Mutating a minibinder against a YhcH/YjgK/YiaL family protein

The target was a YhcH/YjgK/YiaL family protein from Eubacteriales: MIFDNVSNCKKYEALHSDFEKAFSFLKRADLDSIAPGRYDIDGNDVYALVQEYETKSLADSIYEAHRKYIDIQYLIEGVENMGYSQIEKLNVLSPYNEENDFLTLSGEPRLILYNPREFFILFPEDAHMPGISHGEKGKIRKVVIKVRVK

The starting design was a 74-residue minibinder: QLYDAEEAKERAKELLEERTAGTGSEISVSPYEPYMIPPQLLVRVNGKPYVLPMNGDLSEEEIEEFVDEVLAAQ

In silico complex, binder last:
């Protein structure tokens, strides 16, 4: 798992040939006003999901993980806790769904508060719980970039 | 009858509360709706989580079987 400010993203570009494309999306001049939806960066190999939602309580959250895609999660606006664990430390709640690239897991929460201009890189071995409120529920805007595992 | 995510949440909660009445158990039921992924039914009984994947709307029987499994695990 990687957690950093977007100003430092260049040093991670060597980890995957398509990370440069992903970080270039985060440098768009219109990012602060971008509409929610899917944006193709390189077909299904690299795409962005621009999201807007209200944060939720820890009690309404469970870990999830992906096998076919790496997540780059970037906060545009608001504040959110991200739960993190290595997948090997958790118990599977629902088995891997190949169609949706998704499984769910349970275990001890470890919350990382992140702010606008910060991002995570979450690999297949990284389980995460996104969207957890910090104090009161609040509205957030974020980008989730999906990068196909090679 | 088929139950969408909100209807299934309410039905599962109703069944769990009825079947745990007088035990002091803490029940929470919520839809877990990850972006671009089909909903899951998330249940916590005394903090312990259980998940039922939703491949479309659920039948009464599917909800009852899930509730029975959750309670048997107590």

The site consisted mostly of target strands and loops. From the binder's strands, Ser30, Tyr32, Leu42 and Arg44 met the target between Lys56 and Glu64, while Pro49 and Val51 lay against the target's Leu93. A binder loop, Pro34 to Pro38, reached the target's Leu49, Gln51, Asn100 and Phe102.

All structures and binding outcomes here were computed, not measured. Each step mutated the reference, meaning the best design so far, and was compared with it.

Step 1, Y35M+P49W, made binding far less likely by the model. The binder's Tyr35 had rested on the target's Leu49 and Gln51, and Pro49 on the target's Leu93. The variant could not be placed reliably, so there were no new contacts to show which mutation was responsible.

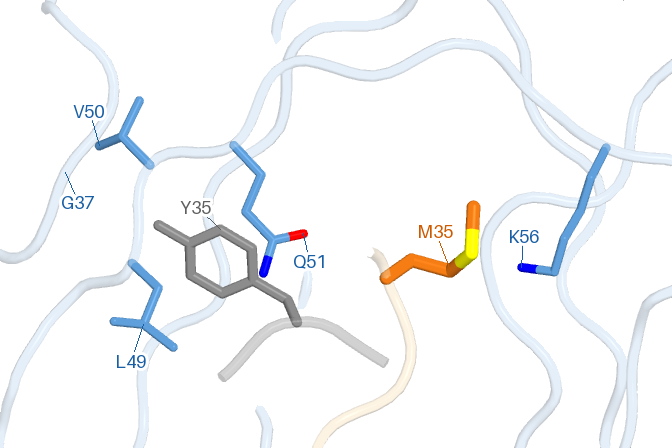
Y35M overlaid on the earlier pose near target Leu49 and Gln51, with the old side chain gray, the new one orange and target residues blue. Each close-up shows one of several predicted models, with close polar atoms joined by dashes; the text counts only contacts that most of the models share.

Step 2, S25L, gave a design predicted to be more likely to bind, which became the reference. Neither serine nor leucine at this binder loop position kept contact with the target, so the contacts did not explain the gain.

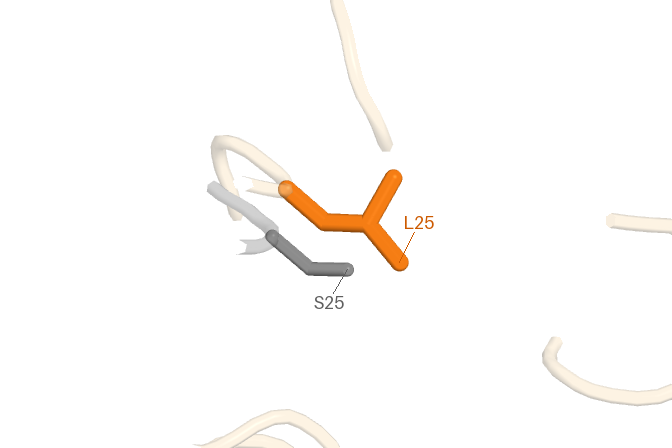
S25L, with no target residue near enough to draw.

Step 3, P34K+M36V, raised the modelled likelihood of binding and was carried forward. In the binder loop, Lys34 gave up proline's contact with target Phe102 and grazed target Glu52, while position 36 traded a faint contact with target Leu49 for one with Phe102. The binder's Glu33 gained a salt bridge to target Lys56, and Tyr35 a hydrogen bond to the backbone of target Glu52. These may have outweighed losses elsewhere, including binder Tyr32's hydrogen bond to target Glu64.

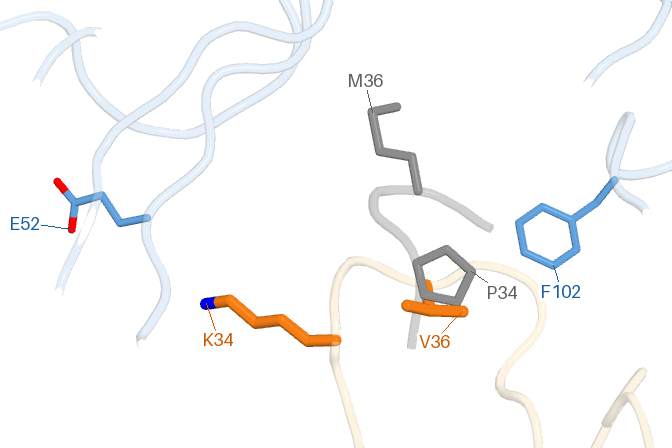
P34K+M36V near target Glu52 and Phe102, with the old binder overlaid on the new pose.

In step 4, L42Y+P53Y left the design far less likely to bind, by the model. The binder's strand residues Leu42 and Pro53 had touched target Ile62 and Ser94, respectively. The tyrosines may have been too bulky there, but the variant's position was too uncertain to tell.

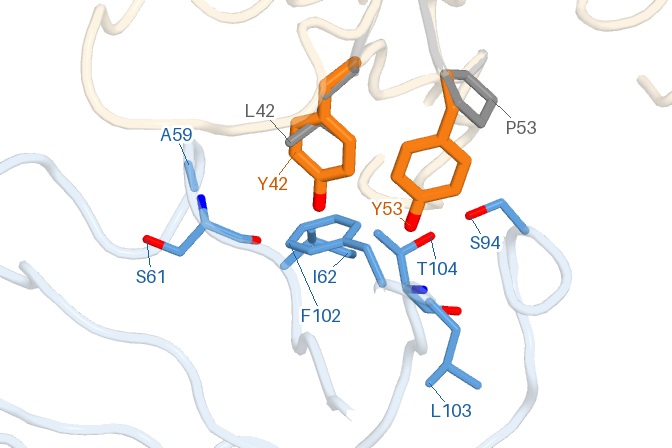
L42Y+P53Y overlaid on the earlier pose near target Ile62 and Ser94.

Step 5 combined P31V+K34P+V36L+Q40Y, and the model judged binding more likely, making this the reference. On the binder's second strand, Tyr40 kept glutamine's contact with target Phe102 and added Thr104, plausibly because a ring covers more surface. The restored Pro34 returned to target Phe102, and binder Tyr32 regained target Lys56, Ile62 and Glu64. Val31 and Leu36 made no lasting contact, and the binder's Glu33 lost its salt bridge. No single mutation could be credited.

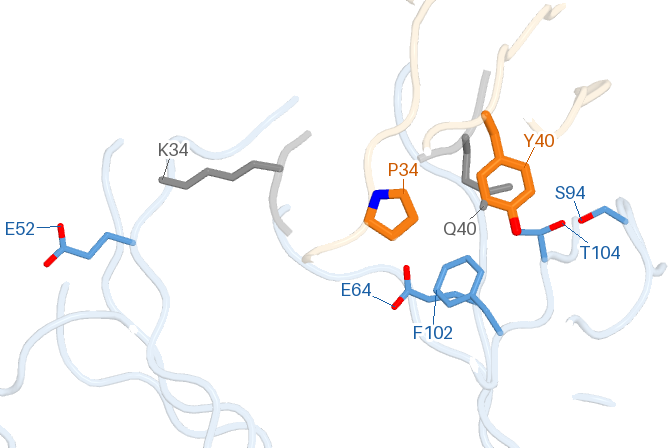
Q40Y and K34P near target Phe102 and Thr104.

With Y35D+L36G+P38F+P39V in step 6, predicted binding became far less likely. Asp35 lost the tyrosine's packing against target Leu49 and Gln51 and put a negative charge near target Glu64. Phe38 met target Asn97 and Asn100, but binder Ile37 came away from target Asn100 and Phe102. Positions 36 and 39 stayed out of steady contact. Charge repulsion and a looser loop could both have contributed.

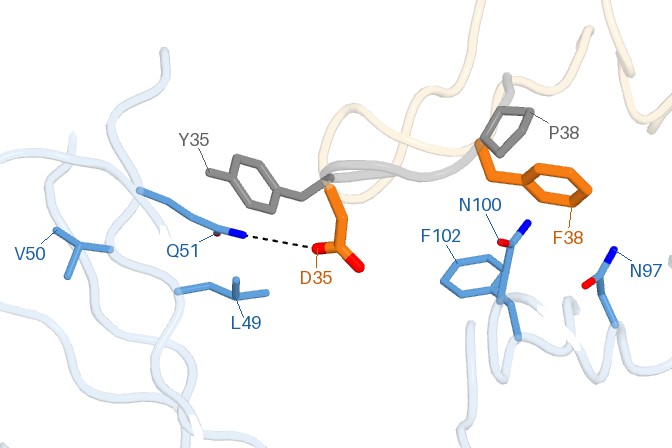
Y35D and P38F near target Leu49, Gln51, Asn97 and Asn100.

Step 7, P34W+I37W+P49M+V51L, sharply lowered the computed chance of binding. Trp34 left target Phe102 for Tyr53 and Lys56, while Trp37, Met49 and Leu51 all reached target Ile62. The binder shifted, breaking the hydrogen bonds from its Ser30 and Tyr32 to target Asp60 and Glu64. The larger side chains seemed to gain contacts at the expense of the original fit.

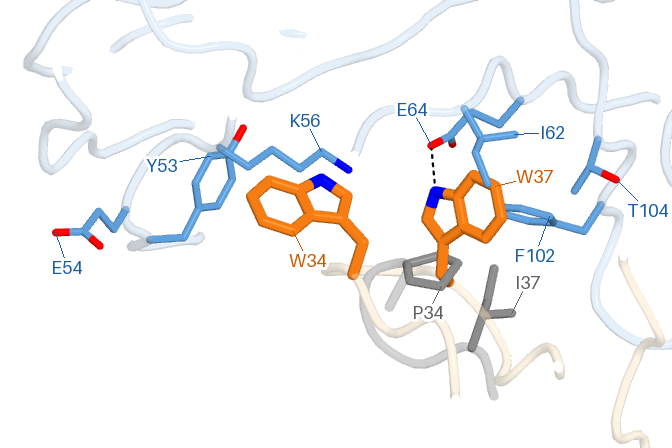
I37W and P34W near target Tyr53, Lys56, Ile62 and Phe102.

Step 8 introduced Y32W+P34Y+I37V+L42I, which the model found far less likely to bind. Trp32 still lay against target Lys56 and Ile62 but, lacking tyrosine's hydroxyl, made no hydrogen bond to target Glu64. Tyr34 moved from target Phe102 to Glu64 and Pro130, Val37 lost target Asn100, and Ile42 lost target Asp60. Even fairly conservative swaps did not preserve the contacts in this combination.

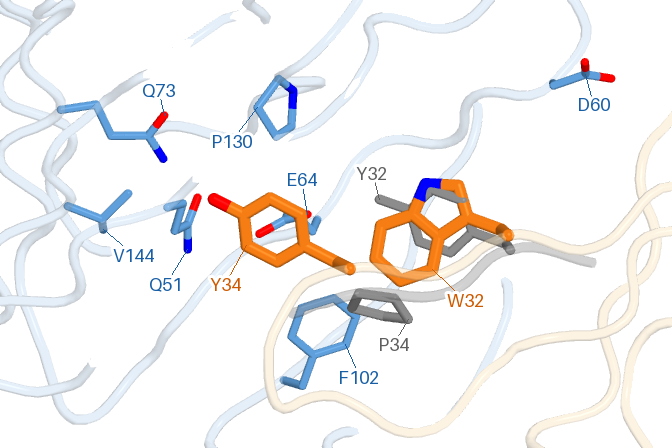
Y32W and P34Y near target Glu64, Phe102 and Pro130.

Y35D+L42V, in step 9, made binding less likely by the model. Asp35 hydrogen-bonded to target Gln51 but no longer covered Leu49. Val42, shorter than leucine, lost target Asp60 and Ile62, and the binder's Ser30 lost its hydrogen bond. Reduced nonpolar contact at either position was a plausible cause.

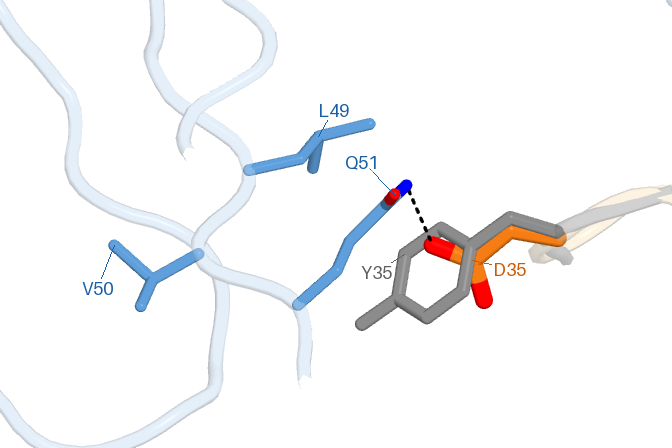
Y35D beside target Leu49, Val50 and Gln51.

After Y32K+I37E in step 10, the design was predicted to be far less likely to bind. Lys32 formed a salt bridge with target Glu64, and Glu37 one with target Lys146, although Glu37 also sat near the like-charged Glu64. The binder shifted, and these positions lost their packing against target Lys56, Ile62, Asn100 and Phe102. Charge pairs apparently could not replace that close fit.

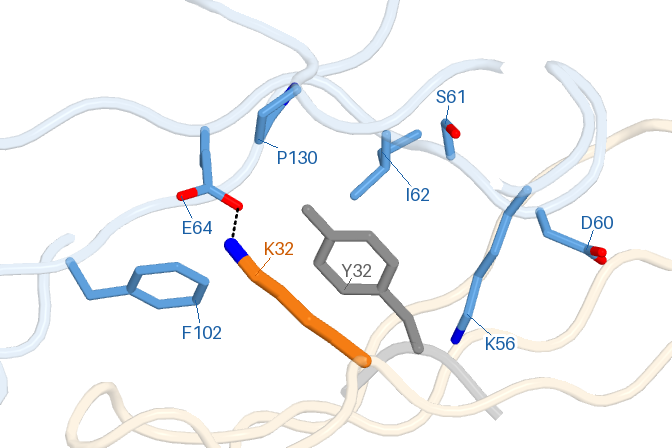
Y32K near target Lys56, Ile62 and Glu64.

Step 11, Y35D+Y40T, greatly reduced the modelled likelihood of binding. Asp35 again offered target Gln51 a hydrogen bond in place of ring packing, and Thr40 fell short of target Phe102 and Thr104. Removing both rings probably weakened separate parts of the interface at once.

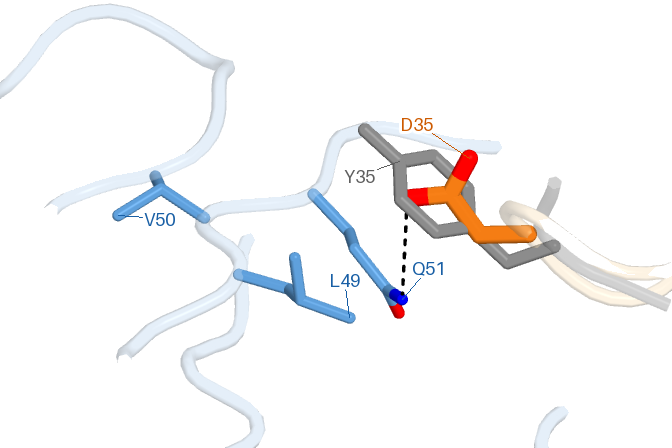
Y35D with target Leu49, Val50 and Gln51.

The model rated step 12, P38I+Y40N, far less likely to bind. Ile38 settled against target Phe102, but the binder's Pro34 and Ile37 left that ring, and Asn40 only brushed it while losing target Thr104. The new contact appeared a poor trade for the cluster around Phe102.

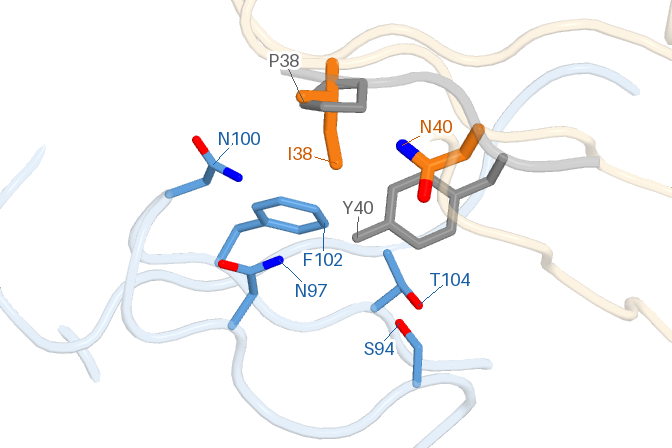
Y40N and P38I near target Asn100, Phe102 and Thr104.

Step 13, Y40E, left the predicted likelihood of binding about the same, and the reference kept Tyr40. Glutamate exchanged ring packing against target Phe102 and Thr104 for hydrogen bonds to target Ser94 and Thr104. A carboxylate suits such hydroxyl-bearing neighbours, which suggested that polar bonds could stand in for the ring here.

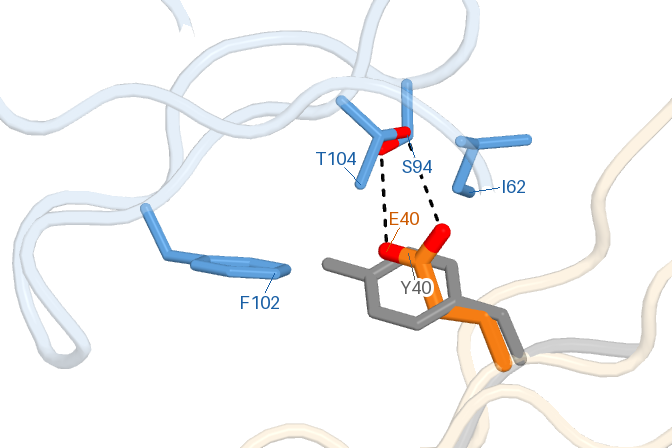
Y40E near target Ser94, Phe102 and Thr104.

In step 14, V51F made the design far less likely to bind, by the model. Valine on the binder's third strand had rested on target Leu93, whereas phenylalanine reached target Ile62 and Thr104. The binder's Leu42 and Tyr40 lost those same partners, suggesting that the ring crowded out its neighbours.

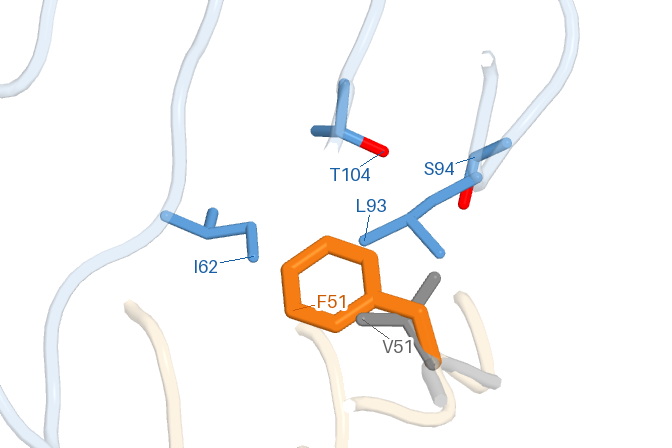
V51F near target Ile62, Leu93 and Thr104.

Step 15 paired I37H+P49V, and the computed chance of binding fell steeply. His37 still touched target Asn100 and Phe102, and Val49 still touched target Leu93 and Ser106. The binder's Leu42 lost target Asp60, but the contacts hardly explained so large a drop.

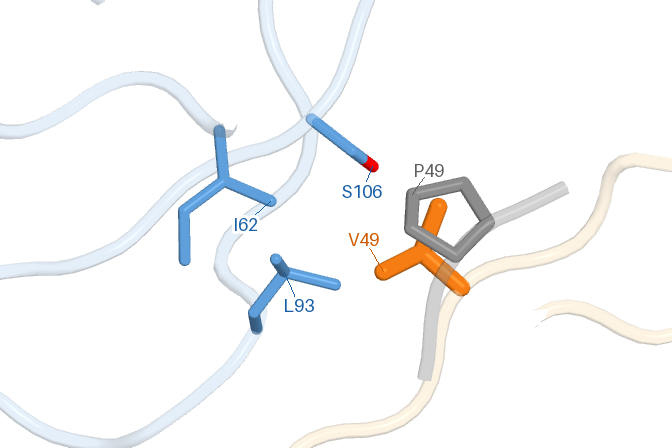
P49V near target Ile62, Leu93 and Ser106.

With Y40V in step 16, the model found binding less likely. Valine only skimmed target Phe102 and missed Thor104, probably being too short to pack like tyrosine and unable to hydrogen-bond like glutamate. Other contacts rearranged, with binder Leu36 gaining target Leu49 and Ser30 losing its bond to target Asp60.

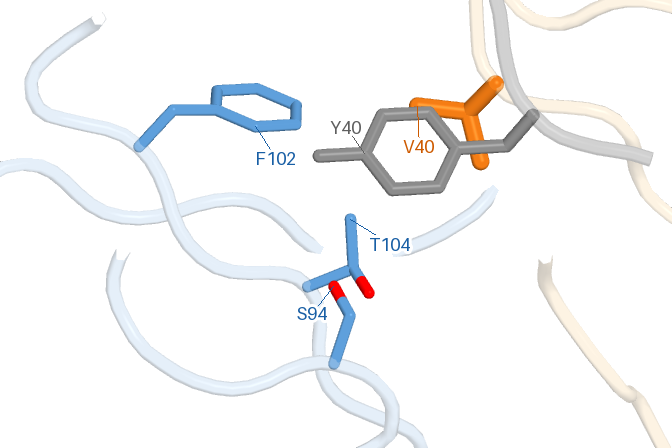
Y40V near target Ser94, Phe102 and Thr104.

Step 17, P38Y, was about as likely to bind as the reference, by the model, and was not kept. Proline had lightly touched target Asn100, whereas tyrosine hydrogen-bonded to target Asn97. The new bond brought no clear benefit, perhaps because water could satisfy the same groups.

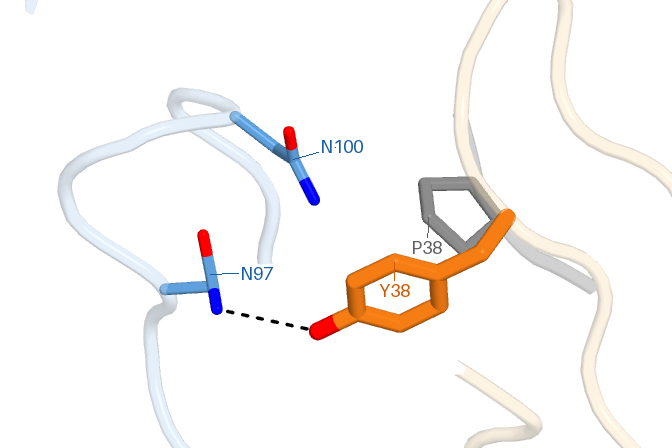
P38Y beside target Asn97 and Asn100.

The best design came from step 5, carried S25L+P31V+M36L+Q40Y, and was predicted to be far more likely to bind than the start, with a confidently modelled interface: QLYDAEEAKERAKELLEERTAGTGLEISVSVYEPYLIPPYLLVRVNGKPYVLPMNGDLSEEEIEEFVDEVLAAQ

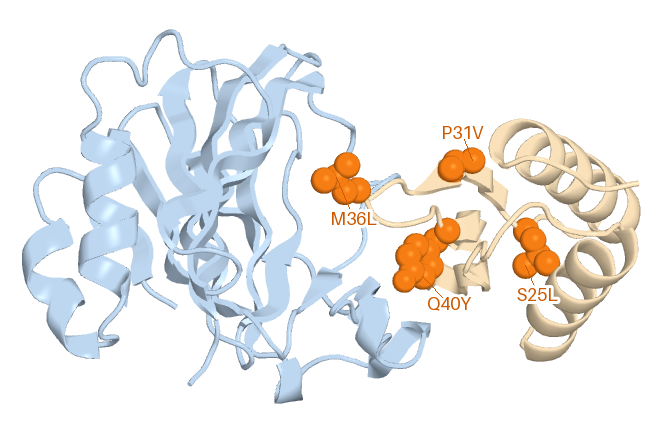
The final complex, with the target pale blue, the binder pale orange and side chains that differ from the start as orange spheres.

The predictions favored a binder with Tyr32 lying against target Lys56 and Ile62 and bonding to Glu64, Tyr35 covering target Leu49 and Gln51, and nonpolar Pro34 and Ile37 beside target Phe102, although Lys34 also appeared in an improved design. Binder position 40 did best when it reached target Thor104, through either tyrosine packing or glutamate hydrogen bonds. Modest nonpolar side chains suited the rest of the sheet, with Leu42 at target Ile62 and Pro49 and Val51 at target Leu93. The binder's Ser30 added a hydrogen bond to target Asp60, and Arg44 bonded to the backbone of target Ala59 and Ser61. Its Leu25 helped without a steady contact.

The clearest things to avoid, from single mutations, were a bulky ring at binder position 51 and a short side chain such as valine at 40. The predictions also disfavored every variant that replaced the binder's Tyr32, Tyr35, Ile37, Leu42 or Pro49, though these were changed only in combinations, so their individual importance remained uncertain.